Student: The target is an Fe2OG dioxygenase domain-containing protein from an unclassified Nitrospira, possibly just one domain of it: MGPCERKLFLDIFYFCFFLELVESFPNIRQRHVNFNFYSYGAGDCLPTHDDTDEAYAANRDRPPPLRRLALATYVHSEWNTDWGGELIIYHARKDPRGNRVLDVAQCIAPEPGSLALFAVPRFHRVCRVDALAGEHKRLSIAGWFMTEHDA

The starting minibinder is: RESLKEILRRNGFEPLRIELKARQIGPDLYDVVLDIRVRSPIFTELIFIGPLRSDALRELEEMVRM

In silico complex, binder last:
Amino acid sequence: MGPCERKLFLDIFYFCFFLELVESFPNIRQRHVNFNFYSYGAGDCLPTHDDTDEAYAANRDRPPPLRRLALATYVHSEWNTDWGGELIIYHARKDPRGNRVLDVAQCIAPEPGSLALFAVPRFHRVCRVDALAGEHKRLSIAGWFMTEHDA
Amino acid sequence: RESLKEILRRNGFEPLRIELKARQIGPDLYDVVLDIRVRSPIFTELIFIGPLRSDALRELEEMVRM
Repeated sequence: MGPCERKLFLDIFYFCFFLELVESFPNIRQRHVNFNFYSYGAGDCLPTHDDTDEAYAANRDRPPPLRRLALATYVHSEWNTDWGGELIIYHARKDPRGNRVLDVAQCIAPEPGSLALFAVPRFHRVCRVDALAGEHKRLSIAGWFMTEHDA
Repeated sequence: RESLKEILRRNGFEPLRIELKARQIGPDLYDVVLDIRVRSPIFTELIFIGPLRSDALRELEEMVRM
């Protein structure tokens, strides 16, 4: 995606429904976003995590902004259901012994043109792209909306 | 107050289907999935997943229903 296309994407996002929904969270820094391109090929996955910034604990000097909302959208032209790469959003609970258990809350196929926005922290993962995908790539734009720390 | 459909349309999204699900996860807290099928030049589906308190959920439900 070139610079003009990235600017158009940000302009659409700024003026669209998701910006108004994002503003319902207090202290969201609308200009402080971190979006990147990601490419997953056959065999690639992202293991379960909750997007808590682990490096924050190591950097006491100037803490980074807090991740509050995660965004993912898909830019490949086609995706077959047998190619995997699903985004799974979990609900965390405790079992009777106090152990964390993750239940599937939503399974989102990476359909071209879909956009997902979810609160952070939230346990999620990208399922492995299956070998059946061959040379096809799961291409996404993903990142965070953030707030100031302790503002 | 503007409806969710009106907000979507003024931002270039023609809403085709709006689905709102909520599951109570605490005394005043719901795990909400808002799934919107749209027609637009780039996007076909917009999905929000996250916690809302009862008053925010009620307001969202009204926006969807209008």

How does it sit?

Tutor: The binder's third strand pairs, backbone to backbone, with the target's strand from G113 to A119. Its first helix lies against target F17, and its D31 forms a salt bridge with target R122. All structures and outcomes here come from computation, not experiment.

Student: Take the mutant R10S+F43V+I47W. Binder R10 pairs with target E20, F43 rests on target F9 and L115, and I47 on target I108.

Tutor: Predicted affinity is lower. W47 reaches target Q106 and A116 as well, but the salt bridge goes, V43 only grazes the target and the pose shifts. Those losses may outweigh the added bulk.

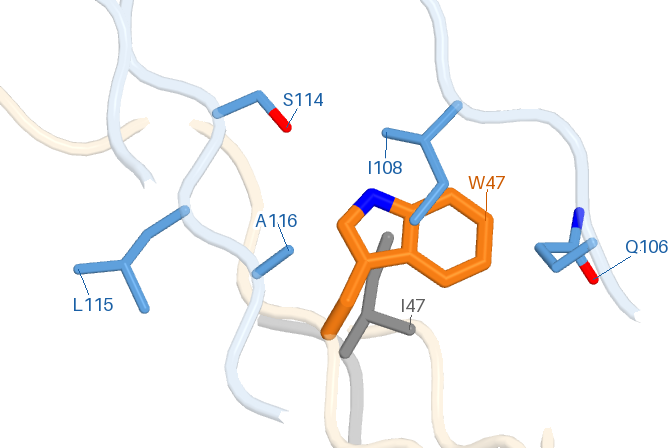
Binder swap I47W near target Q106, I108 and A116, with the old side chain gray, the new one orange and target residues blue. Here and below, any dashes link polar atoms that lie close in one sampled model; the discussion ignores those that don't recur across predictions.

Student: What about I25N+D31Q+E45L? I25 touches target H91, D31 has its bridge to R122, and E45 lies against target S114.

Tutor: The predicted effect is strongly negative. L45 keeps the strand pairing, but N25 hardly reaches H91 and neutral Q31 loses the bridge, plausibly a costly pair of losses.

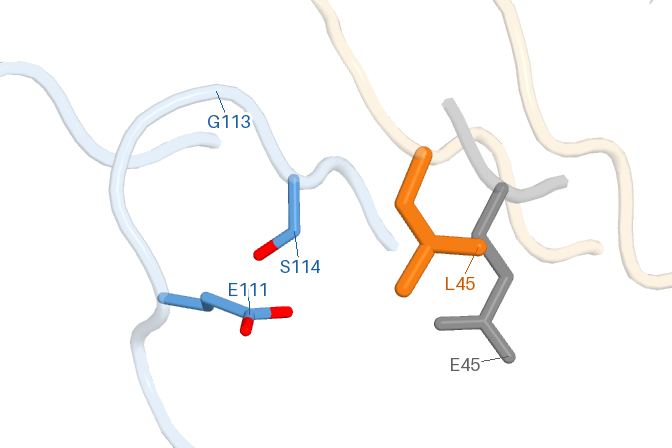
Binder E45L beside target E111, G113 and S114.

Student: And I42R+G50F+L52M? I42 brushes target G113, G50 brushes target A119 and R122, and L52 has no lasting contact.

Tutor: Predicted affinity is higher, and this becomes the running best. The pose shifts, and F50 settles among target L21, L69, L117, F118 and A119. R42 and M52 contribute little contact, so the ring filling a hydrophobic patch is the likely reason, though it is not isolated.

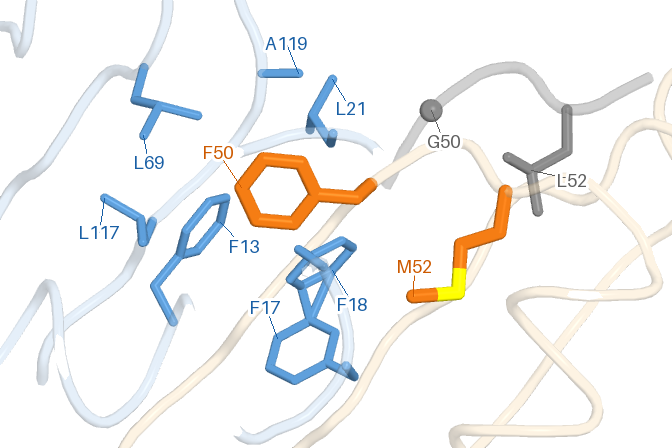
Binder G50F+L52M with target L21, L69, L117 and A119.

Student: From there, L46V+F48Y+M52W? L46 now touches target L115, F48 touches target F17 and L117, and M52 is free.

Tutor: The predicted effect is negative. In a shifted pose, V46 adds target F15, and Y48 and W52 meet target L21. Binder E45 loses a hydrogen bond to S114 and I47 loses A116, so the strand may sit less well.

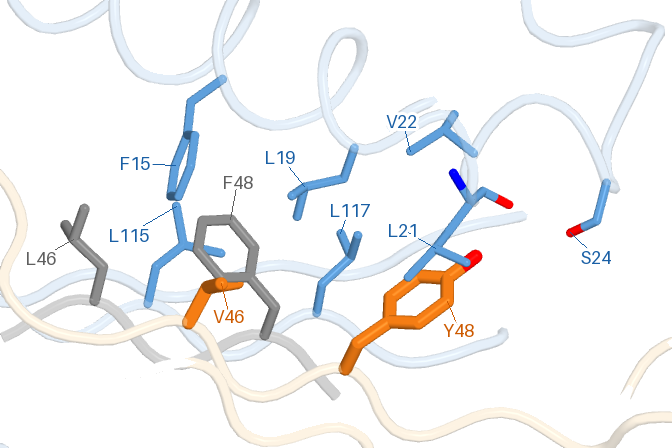
Binder F48Y+L46V among target F15, L21, L115 and L117.

Student: R10I+L34V+F50D? R10 skims target F15, L34 rests on target F17, and F50 occupies its patch.

Tutor: Predicted affinity is much lower, and no reliable pose emerges. A carboxylate is probably a poor fit for that greasy patch, but there are no contacts to confirm it.

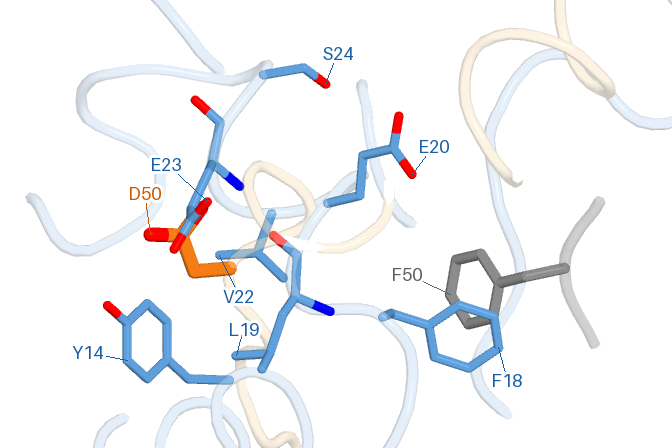
Binder F50D, laid onto the earlier design's pose, with target F18, L19 and E20.

Student: L4R+I7L+F48L? L4 makes no lasting contact, I7 touches target C16, and F48 touches F17 and L117.

Tutor: This has a large negative predicted effect. L7 loses contact, L48 keeps only L117, and the pose moves, breaking binder R37's salt bridge to target E111. Losing the ring at 48 may help unseat the binder.

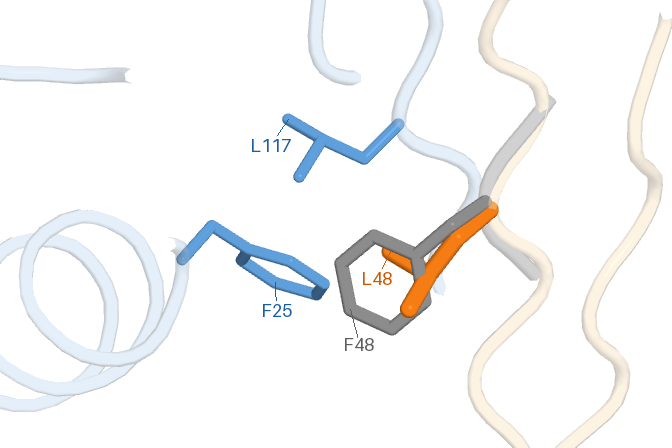
F48L with target F25 and L117, the old binder laid onto the new pose.

Student: L34P+I49T+F50V? L34 meets F17, I49 lies against target I89 and Q106, and F50 is in its patch.

Tutor: Predicted affinity is far lower, with no trustworthy pose. Proline removes a backbone hydrogen-bond donor from the second strand, while the other swaps shrink hydrophobic side chains. Any of these could be responsible.

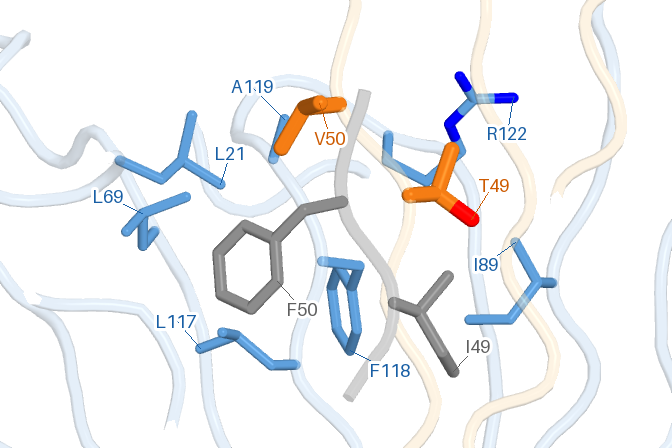
Binder F50V+I49T with target L69, I89, L117 and F118.

Student: I25V+E45D+M63F? I25 touches H91, E45 hydrogen-bonds to S114 close to the acidic target E111, and M63 is off the interface.

Tutor: The predicted effect is negative. V25 still touches H91, and F63 finds nothing. The shorter D45 keeps the negative charge but loses the hydrogen bond, which may explain it, and R37's bridge also disappears.

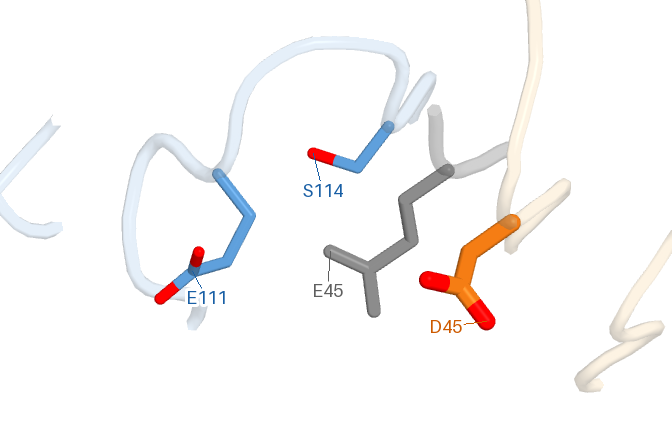
Binder E45D beside target E111 and S114.

Student: E2I+R17S+E45R? Of these binder residues, only E45 contacts the target, at S114 and near E111.

Tutor: The predicted effect is positive, giving a new running best. The pose adjusts, and R45 forms a salt bridge with E111. Since I2 and S17 stay off the target, turning repulsion into attraction is the likeliest cause.

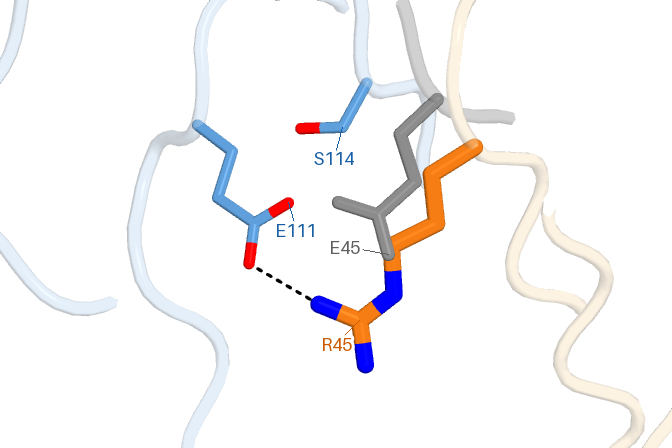
Binder E45R beside target E111 and S114.

Student: Building on that, F13N+I25V+F50D? Binder F13 has no lasting contact, I25 meets H91, and F50 fills its patch.

Tutor: Predicted affinity is lower. V25 holds on to H91, but the pose shifts and D50 only brushes A119. The vacated hydrophobic patch probably accounts for the drop.

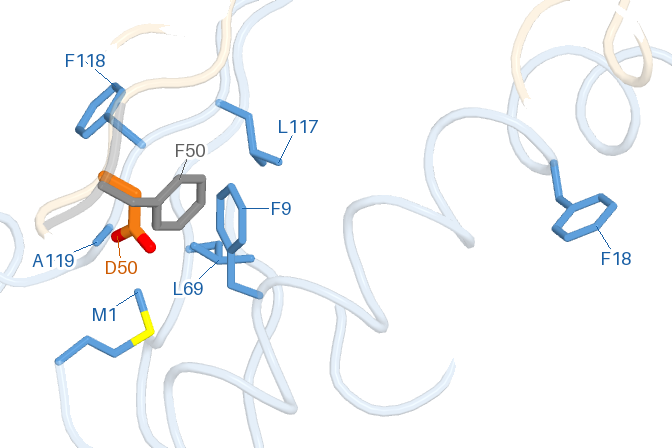
Binder F50D with target L69, L117, F118 and A119.

Student: L8E+D31F+F50V? Binder L8 rests on target F15, D31 pairs with R122, and F50 is as before.

Tutor: Here the predicted effect is strongly negative. E8 loses F15, and V50 scarcely reaches A119 in the altered pose. F31 lies against target I89, A105 and R122, but that apparently cannot repay the lost salt bridge and packing.

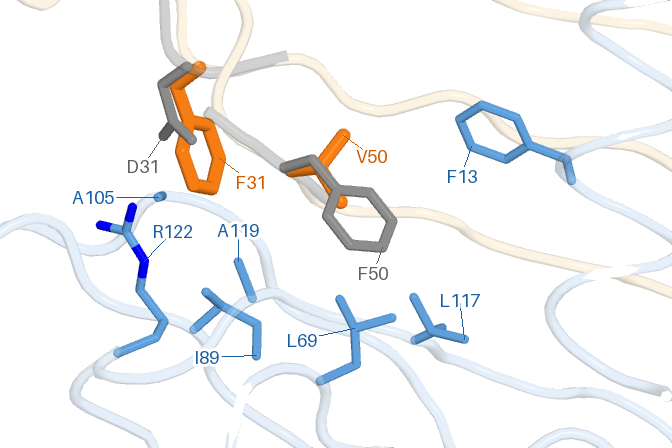
Binder F50V+D31F with target L69, I89, A105, A119 and R122.

Student: S17E+T44R+M66Q? Only T44 touches the target, hydrogen-bonding to the backbones of P112 and G113.

Tutor: Predicted affinity is about the same, so the running best stands. The pose shifts, and R44 keeps the backbone link to G113 while losing the bond to P112, which suggests that bond is dispensable.

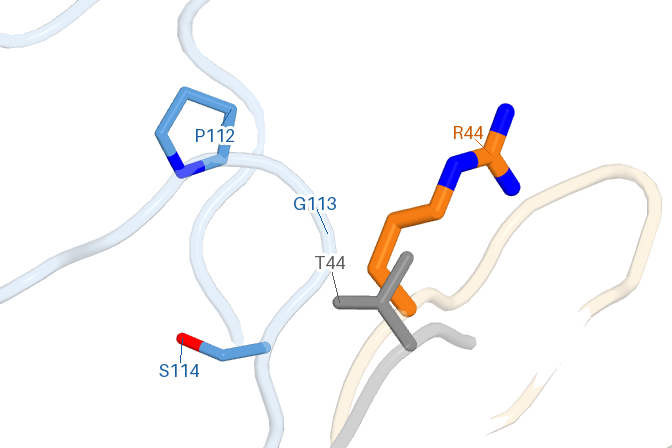
Binder T44R beside target P112, G113 and S114.

Student: R37K+I47A+F48L? R37 pairs with E111, I47 rests on I108, and F48 on L117.

Tutor: Predicted affinity is lower. A47 still touches I108, L48 moves to target F18, and both K37 and R45 are left without bridges to E111. Smaller strand side chains may let the binder slip, despite a new bridge from its R23 to target D103.

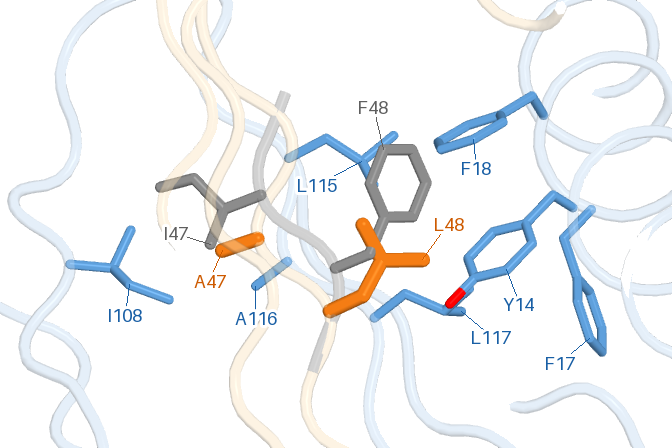
Binder I47A+F48L with target F18, I108 and L117.

Student: T44R+R45N+I47V? T44 bonds to P112 and G113, R45 pairs with E111, and I47 meets I108.

Tutor: The predicted effect is negative. Strand pairing survives a shift in pose and V47 still reaches I108, but N45 makes no salt bridge. T44R was tolerated earlier, so suspicion falls on the lost charge or the smaller valine.

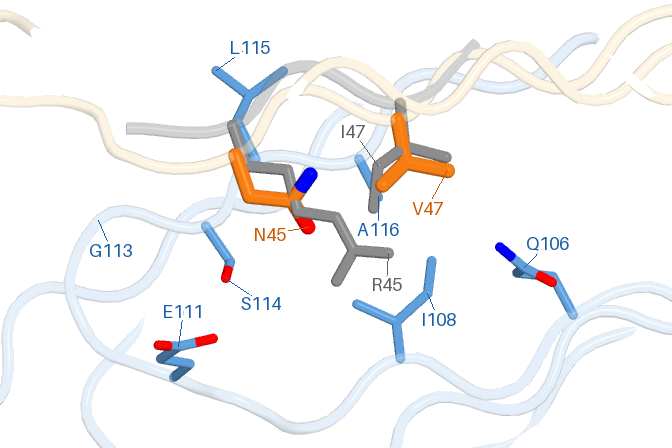
Binder I47V+R45N with target I108, E111 and S114.

Student: T44Y+R45F+I49M? T44 and R45 hold those same partners, and I49 lies against I89 and Q106.

Tutor: Predicted affinity is much lower. Y44 leans on G113 and M49 adds I108 and F118, yet neither F45 nor R37 bridges to E111. The extra packing seems a poor trade for that charge pairing, and methionine may suit the strand less than isoleucine.

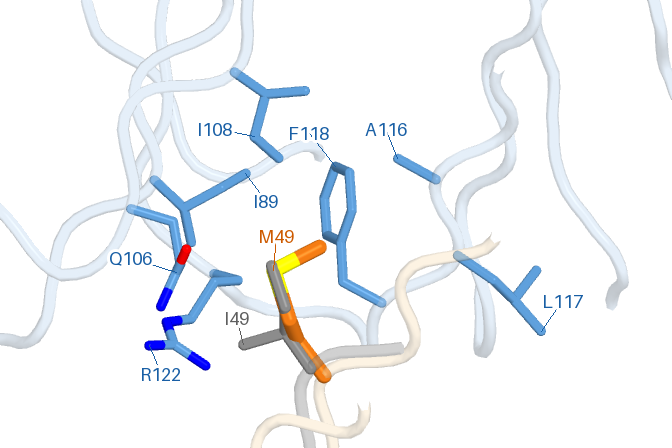
Binder I49M among target I89, Q106, I108 and F118.

Student: N11Q+R42K+R45H? N11 skims F15, R42 rests on target L8, and R45 pairs with E111.

Tutor: The predicted effect is negative. Q11 makes only glancing contacts, K42 loses target L8, and H45 keeps S114 without the bridge. Histidine is shorter and mostly uncharged, so it probably cannot stand in for arginine.

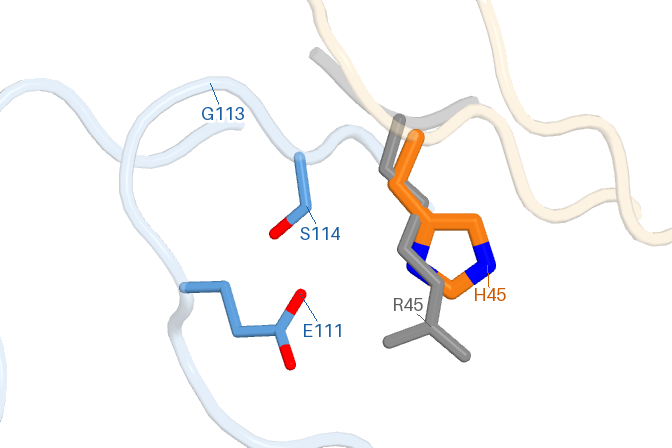
Binder R45H beside target E111, G113 and S114.

Student: R23K+F48Y+M52Y? R23 touches H91, F48 touches L117, and M52 is free.

Tutor: Predicted affinity is essentially unchanged. With the pose shifted, K23 loses H91, Y52 grazes L21, and Y48 contacts target F15, L19 and L117. Tyrosine seems acceptable in this setting, although gains and losses may cancel.

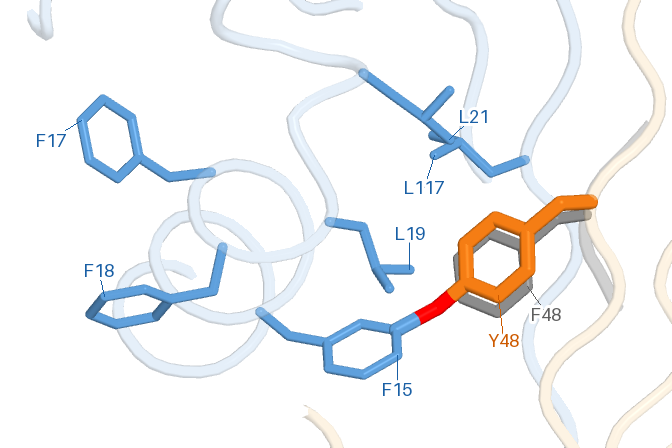
Binder F48Y among target F15, L19 and L117.

Student: I25F+R37G+F50L? I25 meets H91, R37 pairs with E111, and F50 sits in its patch.

Tutor: The predicted effect is neutral. F25 keeps H91, G37 loses the bridge, and L50 retains only F118, while binder P51 gains A119. So R37 looks dispensable with R45 present, and leucine may be large and greasy enough at 50.

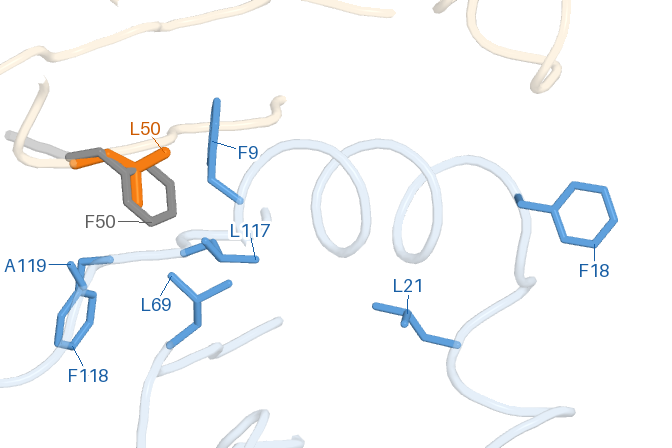
Binder F50L with target L69, L117, F118 and A119.

Student: L4I+N11A+F50M? L4 is clear of the target, N11 skims F15, and F50 again fills the patch.

Tutor: Predicted affinity hardly changes. A11 picks up F17, while M50 only brushes L69 and A119. The contacts don't fully explain why so little is lost.

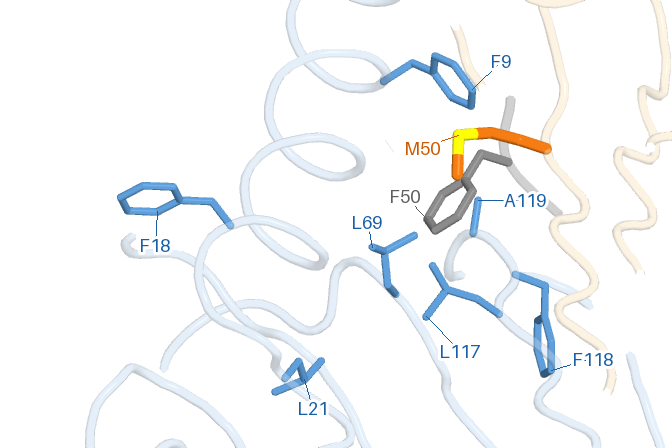
Binder F50M with target L69, L117, F118 and A119.

Student: Which design is best overall?

Tutor: The one carrying I42R+G50F+L52M and E2I+R17S+E45R. Its predicted affinity is much higher than the start's, and its interface is modelled with confidence. Its sequence is: RISLKEILRRNGFEPLSIELKARQIGPDLYDVVLDIRVRSPRFTRLIFIFPMRSDALRELEEMVRM

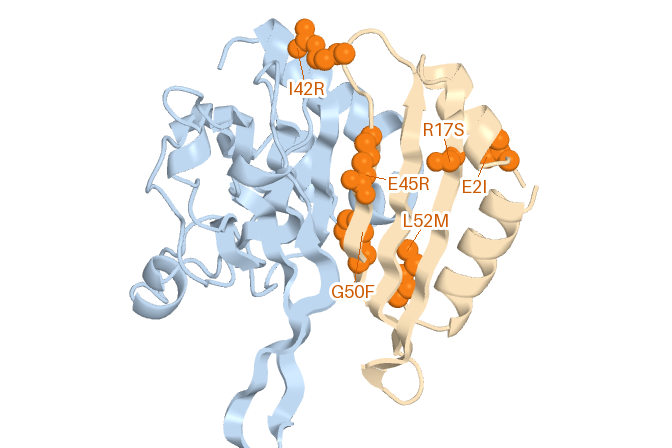
The whole final complex, with the target pale blue, the binder pale orange and side chains that differ from the start as orange spheres.

Student: What does this target want from a binder?

Tutor: The predictions favor a strand, binder positions 44 to 50, paired along target G113 to A119. They favor arginine at 45, facing target E111, and a large hydrophobic residue at 50, facing L21, L69 and L117 to A119. Phenylalanine covers that patch most fully, with leucine and methionine tolerated. Between them, they favor isoleucine at 47 and 49, against I108 and I89, and an aromatic ring at 48, against L117. Aspartate at 31, paired with R122, also looks worth keeping, while 37 and 44 seem more forgiving.

Because the swaps come in groups, each preference is an inference. The predictions argue against acidic or neutral residues at 45, aspartate or valine at 50, smaller side chains at 47 to 49, and trading the salt bridges at 31 or 45 for extra packing.